# Shaping a helical minibinder against LolA

An arginine stands among tyrosines and valines on the β-strands of the target site, placing a positive charge beside a largely nonpolar surface. The target is the outer membrane lipoprotein carrier protein LolA from Alistipes indistinctus, and the binder is a 66-residue minibinder. Nothing here is measured: every structure and binding effect is a computational prediction.

Target sequence: MKPYLKLYRFLCLLLAGSLACGAAYADAKSKTLLDALTTRMNGYNSYEVQFTVRMDQEFGDMPGRIVVSGNRYYVSVNGAEVFFDGKVRQTYNSRDNEVVIETPDPSDNNILSNPARFFRLYDQDFNHVYQGTAIVGGKNAEVVRLTPKQSGSGYASILLQLDPVTKLPLGVVYNMEDSDAARITIRKITPNVPAQAAAFTFDKSKHKGVEVIDFR

Starting binder: MSKFEEMLEFLEEKLKERREKRKENGEDDEEEDREEEEIYFLLAYLYFLLGGDDGLEAFKRYIERK

The two are predicted to dock like this:
Amino acid sequence: MKPYLKLYRFLCLLLAGSLACGAAYADAKSKTLLDALTTRMNGYNSYEVQFTVRMDQEFGDMPGRIVVSGNRYYVSVNGAEVFFDGKVRQTYNSRDNEVVIETPDPSDNNILSNPARFFRLYDQDFNHVYQGTAIVGGKNAEVVRLTPKQSGSGYASILLQLDPVTKLPLGVVYNMEDSDAARITIRKITPNVPAQAAAFTFDKSKHKGVEVIDFR
Amino acid sequence: MSKFEEMLEFLEEKLKERREKRKENGEDDEEEDREEEEIYFLLAYLYFLLGGDDGLEAFKRYIERK
Repeated sequence: MKPYLKLYRFLCLLLAGSLACGAAYADAKSKTLLDALTTRMNGYNSYEVQFTVRMDQEFGDMPGRIVVSGNRYYVSVNGAEVFFDGKVRQTYNSRDNEVVIETPDPSDNNILSNPARFFRLYDQDFNHVYQGTAIVGGKNAEVVRLTPKQSGSGYASILLQLDPVTKLPLGVVYNMEDSDAARITIRKITPNVPAQAAAFTFDKSKHKGVEVIDFR
Repeated sequence: MSKFEEMLEFLEEKLKERREKRKENGEDDEEEDREEEEIYFLLAYLYFLLGGDDGLEAFKRYIERK
């Protein structure tokens, strides 16, 4: 083997080492940001998030809110409401006065459907890398890309867009392989809101004539 | 076919039935039809966001039928 081929192989190993160092830095920064986020969110007994979701450009932005308490949540977006009491999910369509009842898969590790698991176990469930900055709602944000470790996830990636000072989320982008699937801009986070059990269960008595569609 | 796909197909069939009844009753309205489509698209999107792998597959099939 000629001497310059030995040198070439040595130089390629040096370049690979430099790339690995860059990946280690990006992972360390994203871990620092995610640890700060999870520490703050885990300090809340409950929280309300006011947000705007963009589903596609024809429908425009839709305001909504979510209340989270442990593994329970309530979502309101336009004429739709979702209630999860930790076991049963009920999705109410106010336009047609219908409620769909289902039992979600408990192995689900989606950040929106299981936020308590995410803030406790994100490093077990996701690969994460710092991706730089972006503008979200007119504010500068630090961007962390999350990729599920388990194959068969429906997401290509999730982008968490974090406030560089507070470390709280300014936005979430759910990406499919070829385009954004959902973009969420966070307007306000209110910690420790009231979170009685009744807030996480659909109340049929408030909706005369509701059609119940049971998919359990 | 997943439970989420069955649920979305059921809801789409109900959408069709309601539209046909509005036409039969002389209540056909393009704005009302568009508002109803927005809610159903929102429901599919919520199932995607909240339903994990099953929700994503149901949403993809919903989009492909459009």

Each trial makes several replacements in the baseline, the best design so far, and is compared with it. The first baseline is the starting binder, which the model cannot place reliably on LolA.

## Helix 2 and the sheet around target R89

Trial 1 makes F10->I, E32->D, Y45->F and L50->F, and computed binding is about unchanged, so the baseline stays. A defined pose does emerge. Binder F50 rests against target Y73, V75, R89 and P115, with a backbone hydrogen bond to R89, while binder F45 meets target M55 and A182. Binder I10 and D32 reach target F215 and R95, respectively. Plausible contacts alone do not ensure a predicted gain.

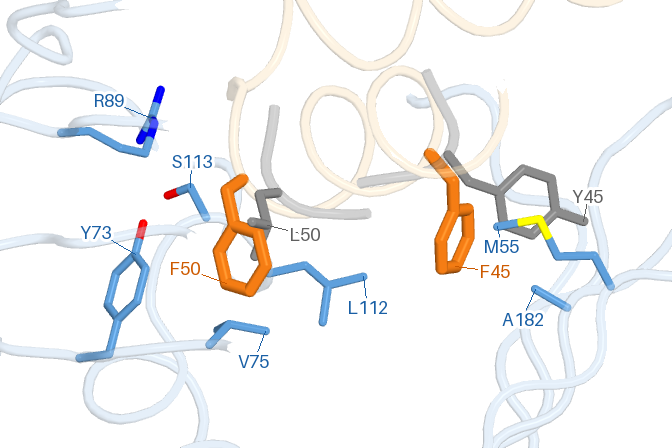
Binder L50->F and Y45->F, with old side chains gray and new ones orange, beside target M55, Y73, V75, R89 and A182 in blue. Throughout, dashed lines are the polar contacts of just the one model drawn; the description keeps to bonds found in a majority of the models.

Trial 2 combines R18->E, E38->Q, Y40->Q and L50->K, and is predicted to bind worse. Lysine puts a charge where a nonpolar side chain was, but neither design has a dependable pose from which to explain the loss.

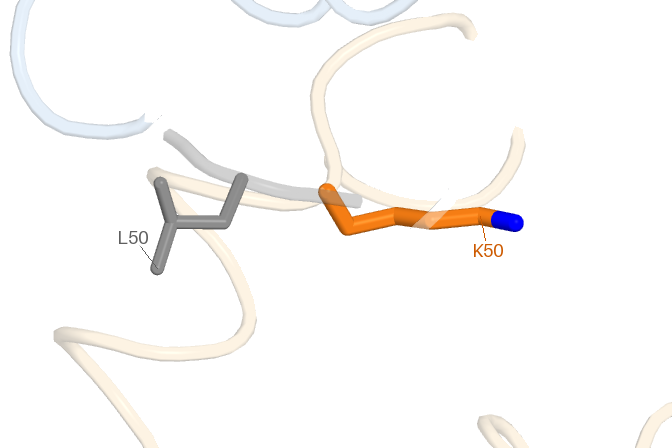
Binder L50->K, with the old binder laid onto the new pose and no target residue close enough to draw.

In trial 3, K3->I, L50->Y and G51->N are disfavored by the calculation. Placement remains uncertain, so no contact can be blamed, and both this set and the previous one are dropped.

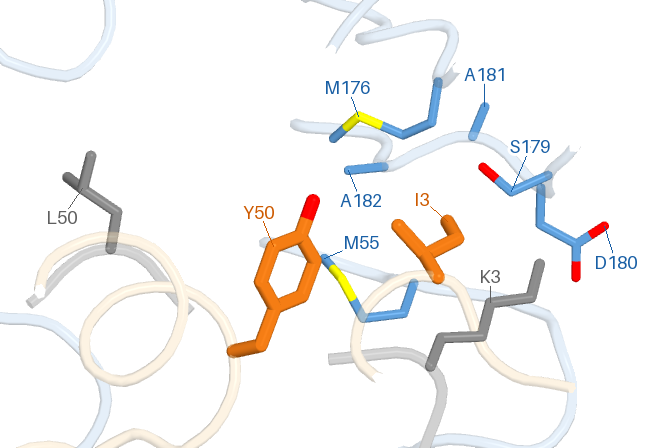
Binder L50->Y and K3->I, with the old binder overlaid on the new pose, near target M55, M176, S179 and A182.

Trial 4 introduces F4->D, L46->A, L50->A and D53->K, which are predicted to be harmless but are not kept. The binder adopts a pose in which its A50 touches target Y73 and V82 and makes backbone hydrogen bonds to target Y73 and S113. Binder K53 meets target G152, while binder D4 and A46 only graze the surface. The alanines may bury too little area to help.

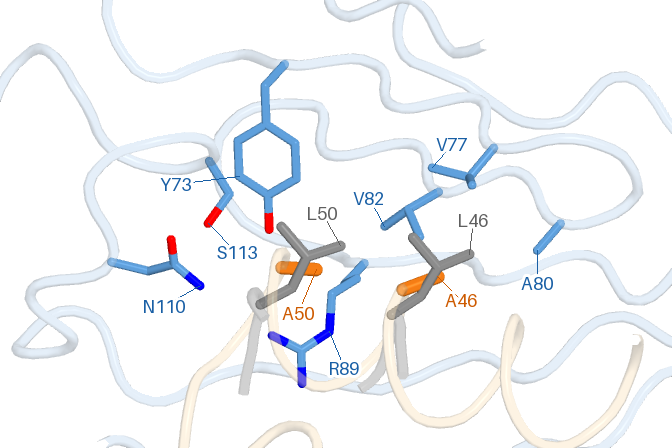
Binder L50->A and L46->A beside target Y73, A80, V82, R89 and S113.

With E36->T, I39->M and L50->F, trial 5 is predicted to bind far better and becomes the baseline. Binder F50 nestles among target I66, Y73, V75, L112 and S113, a mostly nonpolar pocket suited to an aromatic ring, and makes a backbone hydrogen bond to target R89. The flexible binder M39 lies along target G79, N93 and R95, whereas binder T36 hardly reaches R95. Since F50 also appears in trial 1 without a gain, the credit belongs to the combination, plausibly F50 and M39 seating separate parts of helix 2.

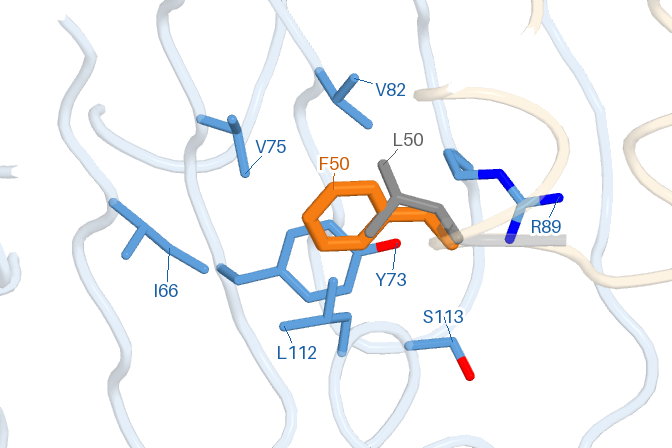
Binder L50->F among target I66, Y73, V75, R89, L112 and S113.

## The nonpolar face of helix 2

Trial 6 makes L42->S, Y45->H and R65->M, leaving computed binding about level and the baseline in place. Binder position 42 trades packing against target M55, M62, V77 and A80 for a hydrogen bond to target N78. Binder H45 meets target F59 and M62, where tyrosine reaches M55, Q57, M176 and A182. Binder M65 gives up a salt bridge to target E211, but keeps target I213 and adds F215. These exchanges may roughly cancel.

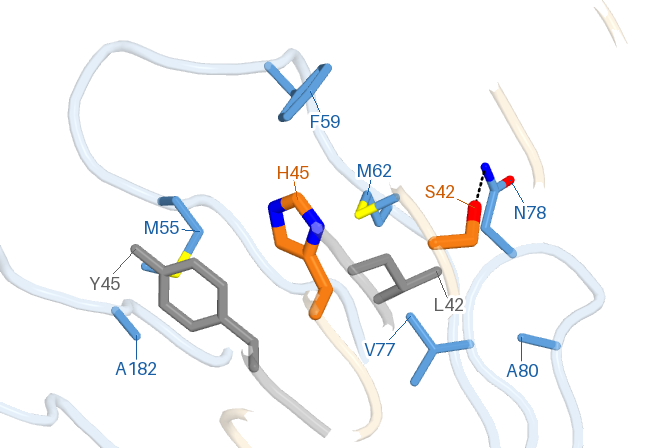
Binder Y45->H and L42->S near target M55, F59, M62, V77 and N78.

In trial 7, E37->W, E38->A and F50->D send computed binding down. Binder D50 forms a salt bridge with target R89 and a hydrogen bond with target Y73, but loses the ring's packing against target I66 and V75. The new polar bonds probably fail to repay the cost of stripping water from a carboxylate. Binder positions 37 and 38 also leave target F59 for the target's N-terminal segment, so the cause may be shared.

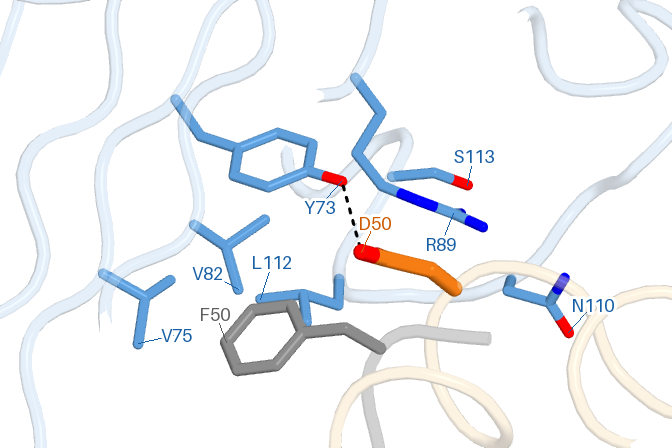
Binder F50->D beside target Y73, V75, R89, N110 and L112.

Trial 8, with F48->S, L49->Y and R61->M, is less likely to bind, by the model. Binder F48 covers target S153, G154, Y155 and M176, and binder R61 leans on target F215; neither replacement holds a steady contact. Binder Y49 hydrogen-bonds to the backbone of target L112, in place of leucine's packing against target L112 and Y174. The pose shifts, and binder M39, L42 and F50 each lose packing, suggesting a general loosening.

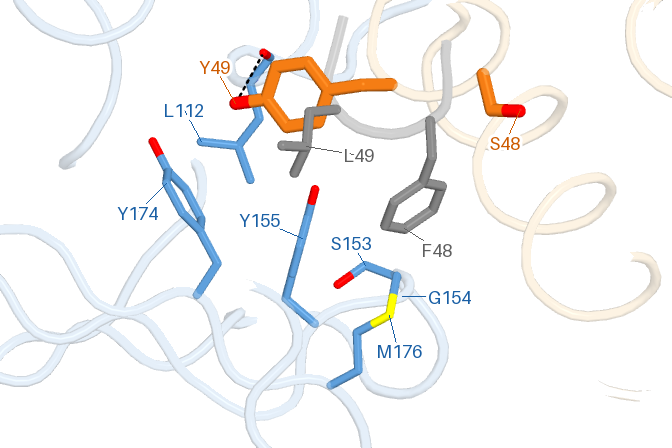
Binder L49->Y and F48->S near target L112, G154, Y155, Y174 and M176.

The replacements of trial 9, F4->T, L42->K, L49->F and A58->S, are together predicted to be harmful. Binder K42 bonds to the backbone of target N78, but loses target M55 and A80 and brings a charge to a nonpolar patch, which may cost more than the serine of trial 6. Binder position 4 moves from target M176 to M55. Binder F49 spreads across target V53, L112, Y174, A182 and I184, and binder S58 hydrogen-bonds to target E102, but any benefit is outweighed. The trial 5 design remains the baseline.

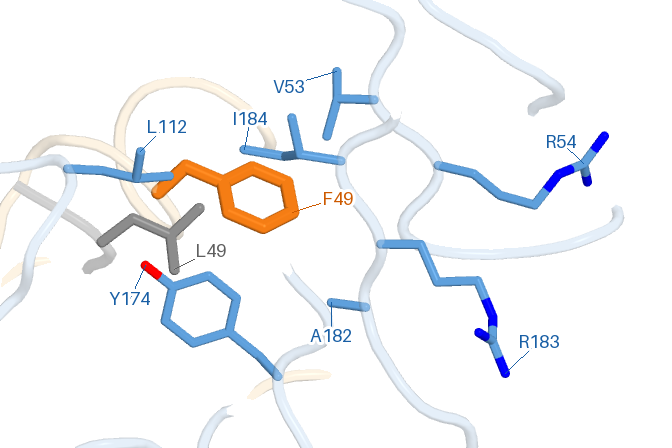
Binder L49->F among target V53, L112, Y174, A182 and I184.

## Helix 3 and the rim around target R95

Trial 10 makes E32->A, L43->A and Y62->F, and is predicted to bind far worse, with no reliable pose. In the baseline, binder Y62 hydrogen-bonds to target N93 and E98 while lying against target V100 and I213. Phenylalanine keeps the ring but lacks the hydroxyl. Binder L43 also rests on target N93, whereas binder E32 only brushes target R95. Weakened support around N93 is a reasonable inference, though no replacement is isolated.

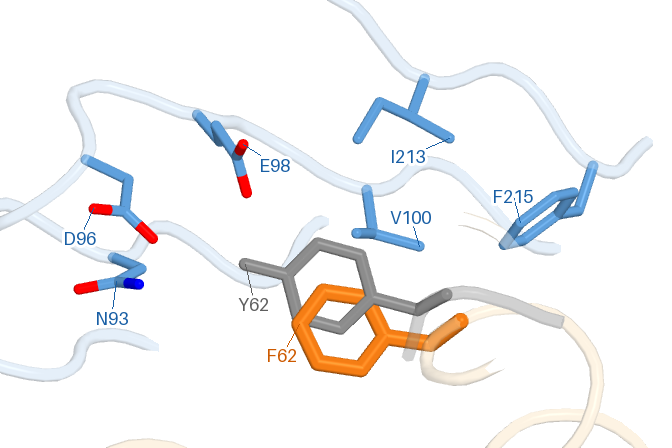
Binder Y62->F beside target N93, E98, V100 and I213.

In trial 11, F4->L, T36->E and E38->F are strongly disfavored by the calculation. Binder F38 packs against target F59 and M62, but binder E36 sits near the like charge of target D96, and binder position 4 leaves target M176. The pose shifts, separating binder Y40 from target D96 and binder L49 from target L112. This rearrangement may outweigh the local gain, although the contacts do not reveal what triggers it.

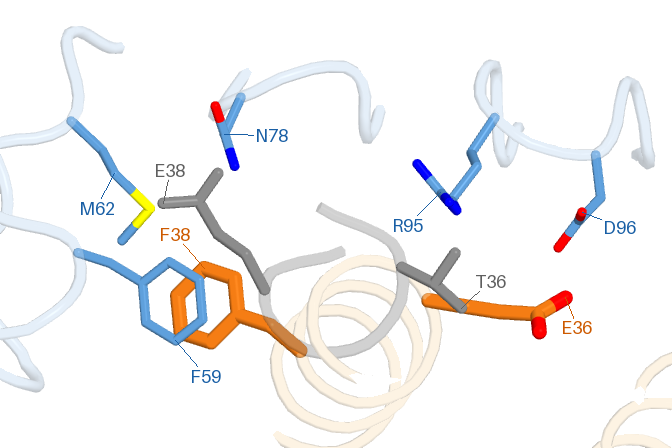
Binder E38->F and T36->E near target F59, M62, R95 and D96.

Trial 12 brings Y47->S, F48->Y and R61->W, which are predicted to be harmless but are not carried forward. Binder position 47 loses target T91. Binder Y48 stays on target G154 and M176, adding a hydrogen bond to the G154 backbone, and binder W61 covers target I213 and F215. Unlike in trial 8, positions 48 and 61 remain engaged, which may explain the tolerance.

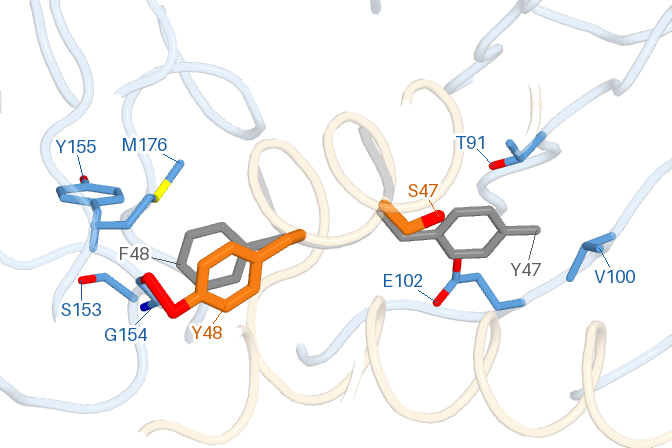
Binder F48->Y and Y47->S beside target T91, V100, G154 and M176.

With E35->D, D53->G and R65->L in trial 13, computed binding goes down sharply. The shorter binder D35 loses a salt bridge to target R95, binder L65 loses both target E211 and I213, and the pose shifts. Glycine at binder position 53 may also loosen helix 3. Trial 6 gives up the E211 bridge without a net penalty, so that loss alone is an unlikely explanation.

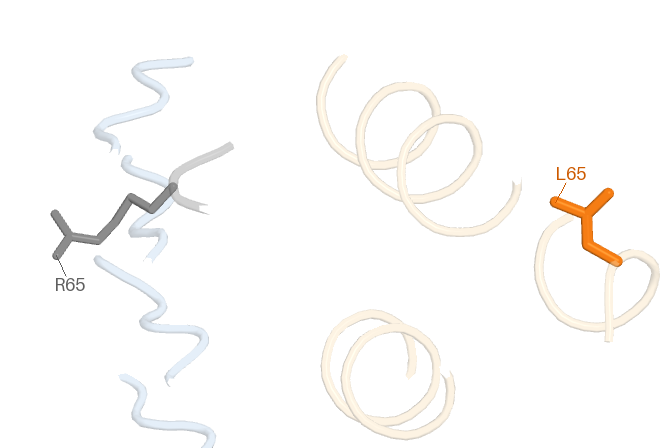
Binder R65->L, with the old binder superposed on the new pose and no target residue near enough to draw.

## The surfaces at target F59 and Y174

Trial 14 combines E38->K, F41->Y, L49->F and D54->K, is predicted to bind better, and replaces the trial 5 design as the baseline. Binder K54 removes a like-charge pairing with target D105. Binder F49 keeps target L112 and Y174 and adds A182, while the long chain of binder K38 reaches target M62 as well as F59. Binder Y41 stays on target F59. Reduced repulsion and broader packing plausibly outweigh the lost salt bridge between binder E35 and target R95. F49 also occurs in trial 9, so it does not guarantee a gain.

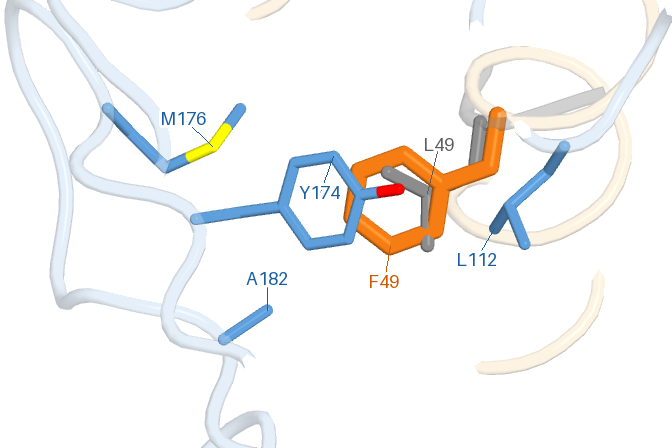
Binder L49->F against target L112, Y174, M176 and A182.

Trial 15 makes F4->L, E5->K, T36->E and K38->R, and is about as likely to bind, by the model, so the baseline stands. Binder R38 keeps lysine's packing and adds a hydrogen bond to the backbone of target F59. Binder L4 and K5 stay on target M176 and D178, respectively, and binder E36 skims target R95. F4->L and T36->E both occur in trial 11, so that loss probably reflects E38->F or the different surrounding sequence.

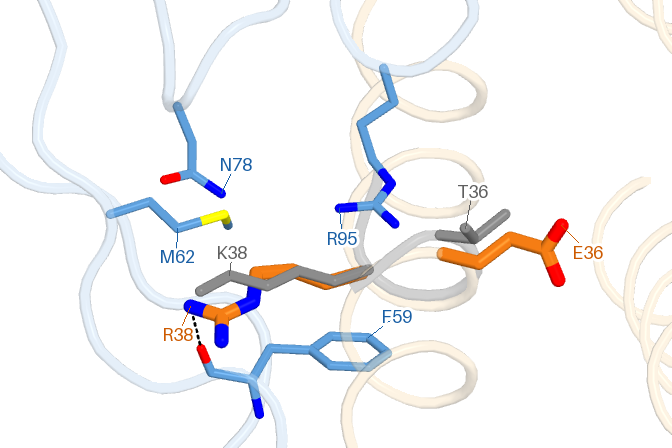
Binder K38->R and T36->E near target F59, M62, N78 and R95.

## The interface as a whole

The best design overall is that of trial 14, which is predicted to bind far better than the start. It carries E36->T, E38->K, I39->M, F41->Y, L49->F, L50->F and D54->K.

Final binder: MSKFEEMLEFLEEKLKERREKRKENGEDDEEEDRETEKMYYLLAYLYFFFGGDKGLEAFKRYIERK

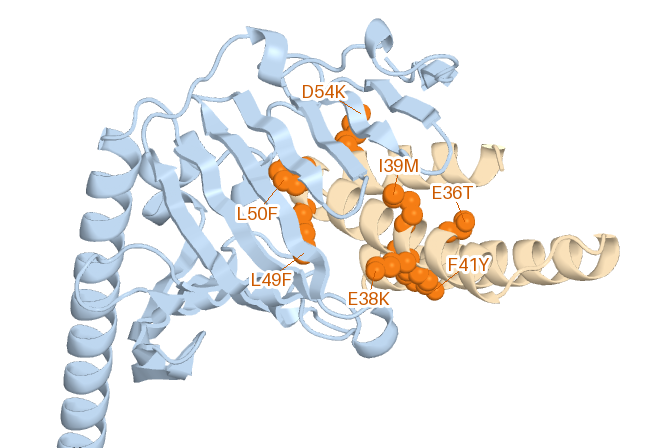
The whole final complex, with the target pale blue, the binder pale orange and side chains that differ from the start as orange spheres.

Because replacements come in groups, the preferences at single positions are inferred. The predictions favor a broad nonpolar face on binder helix 2: phenylalanine at 50 against target I66, Y73 and V75, leucine or phenylalanine at 49 against target L112 and Y174, an aromatic ring at 48 over target G154 and M176, and methionine at 39 beside target N93. They also favor keeping binder L43 and Y62, whose hydroxyl can serve target N93 and E98. At the edges, they favor lysine or arginine at binder position 38 and lysine at 54, near target D105, with side chains at 61 and 65 that stay on target F215 or I213.

The calculation disfavors designs that put a charge at binder position 50 or lysine at 42, pair a small residue at 48 with tyrosine at 49, or trim positions 43 and 62 together. It also disfavors each set of replacements that shifts the established pose, even when new contacts form.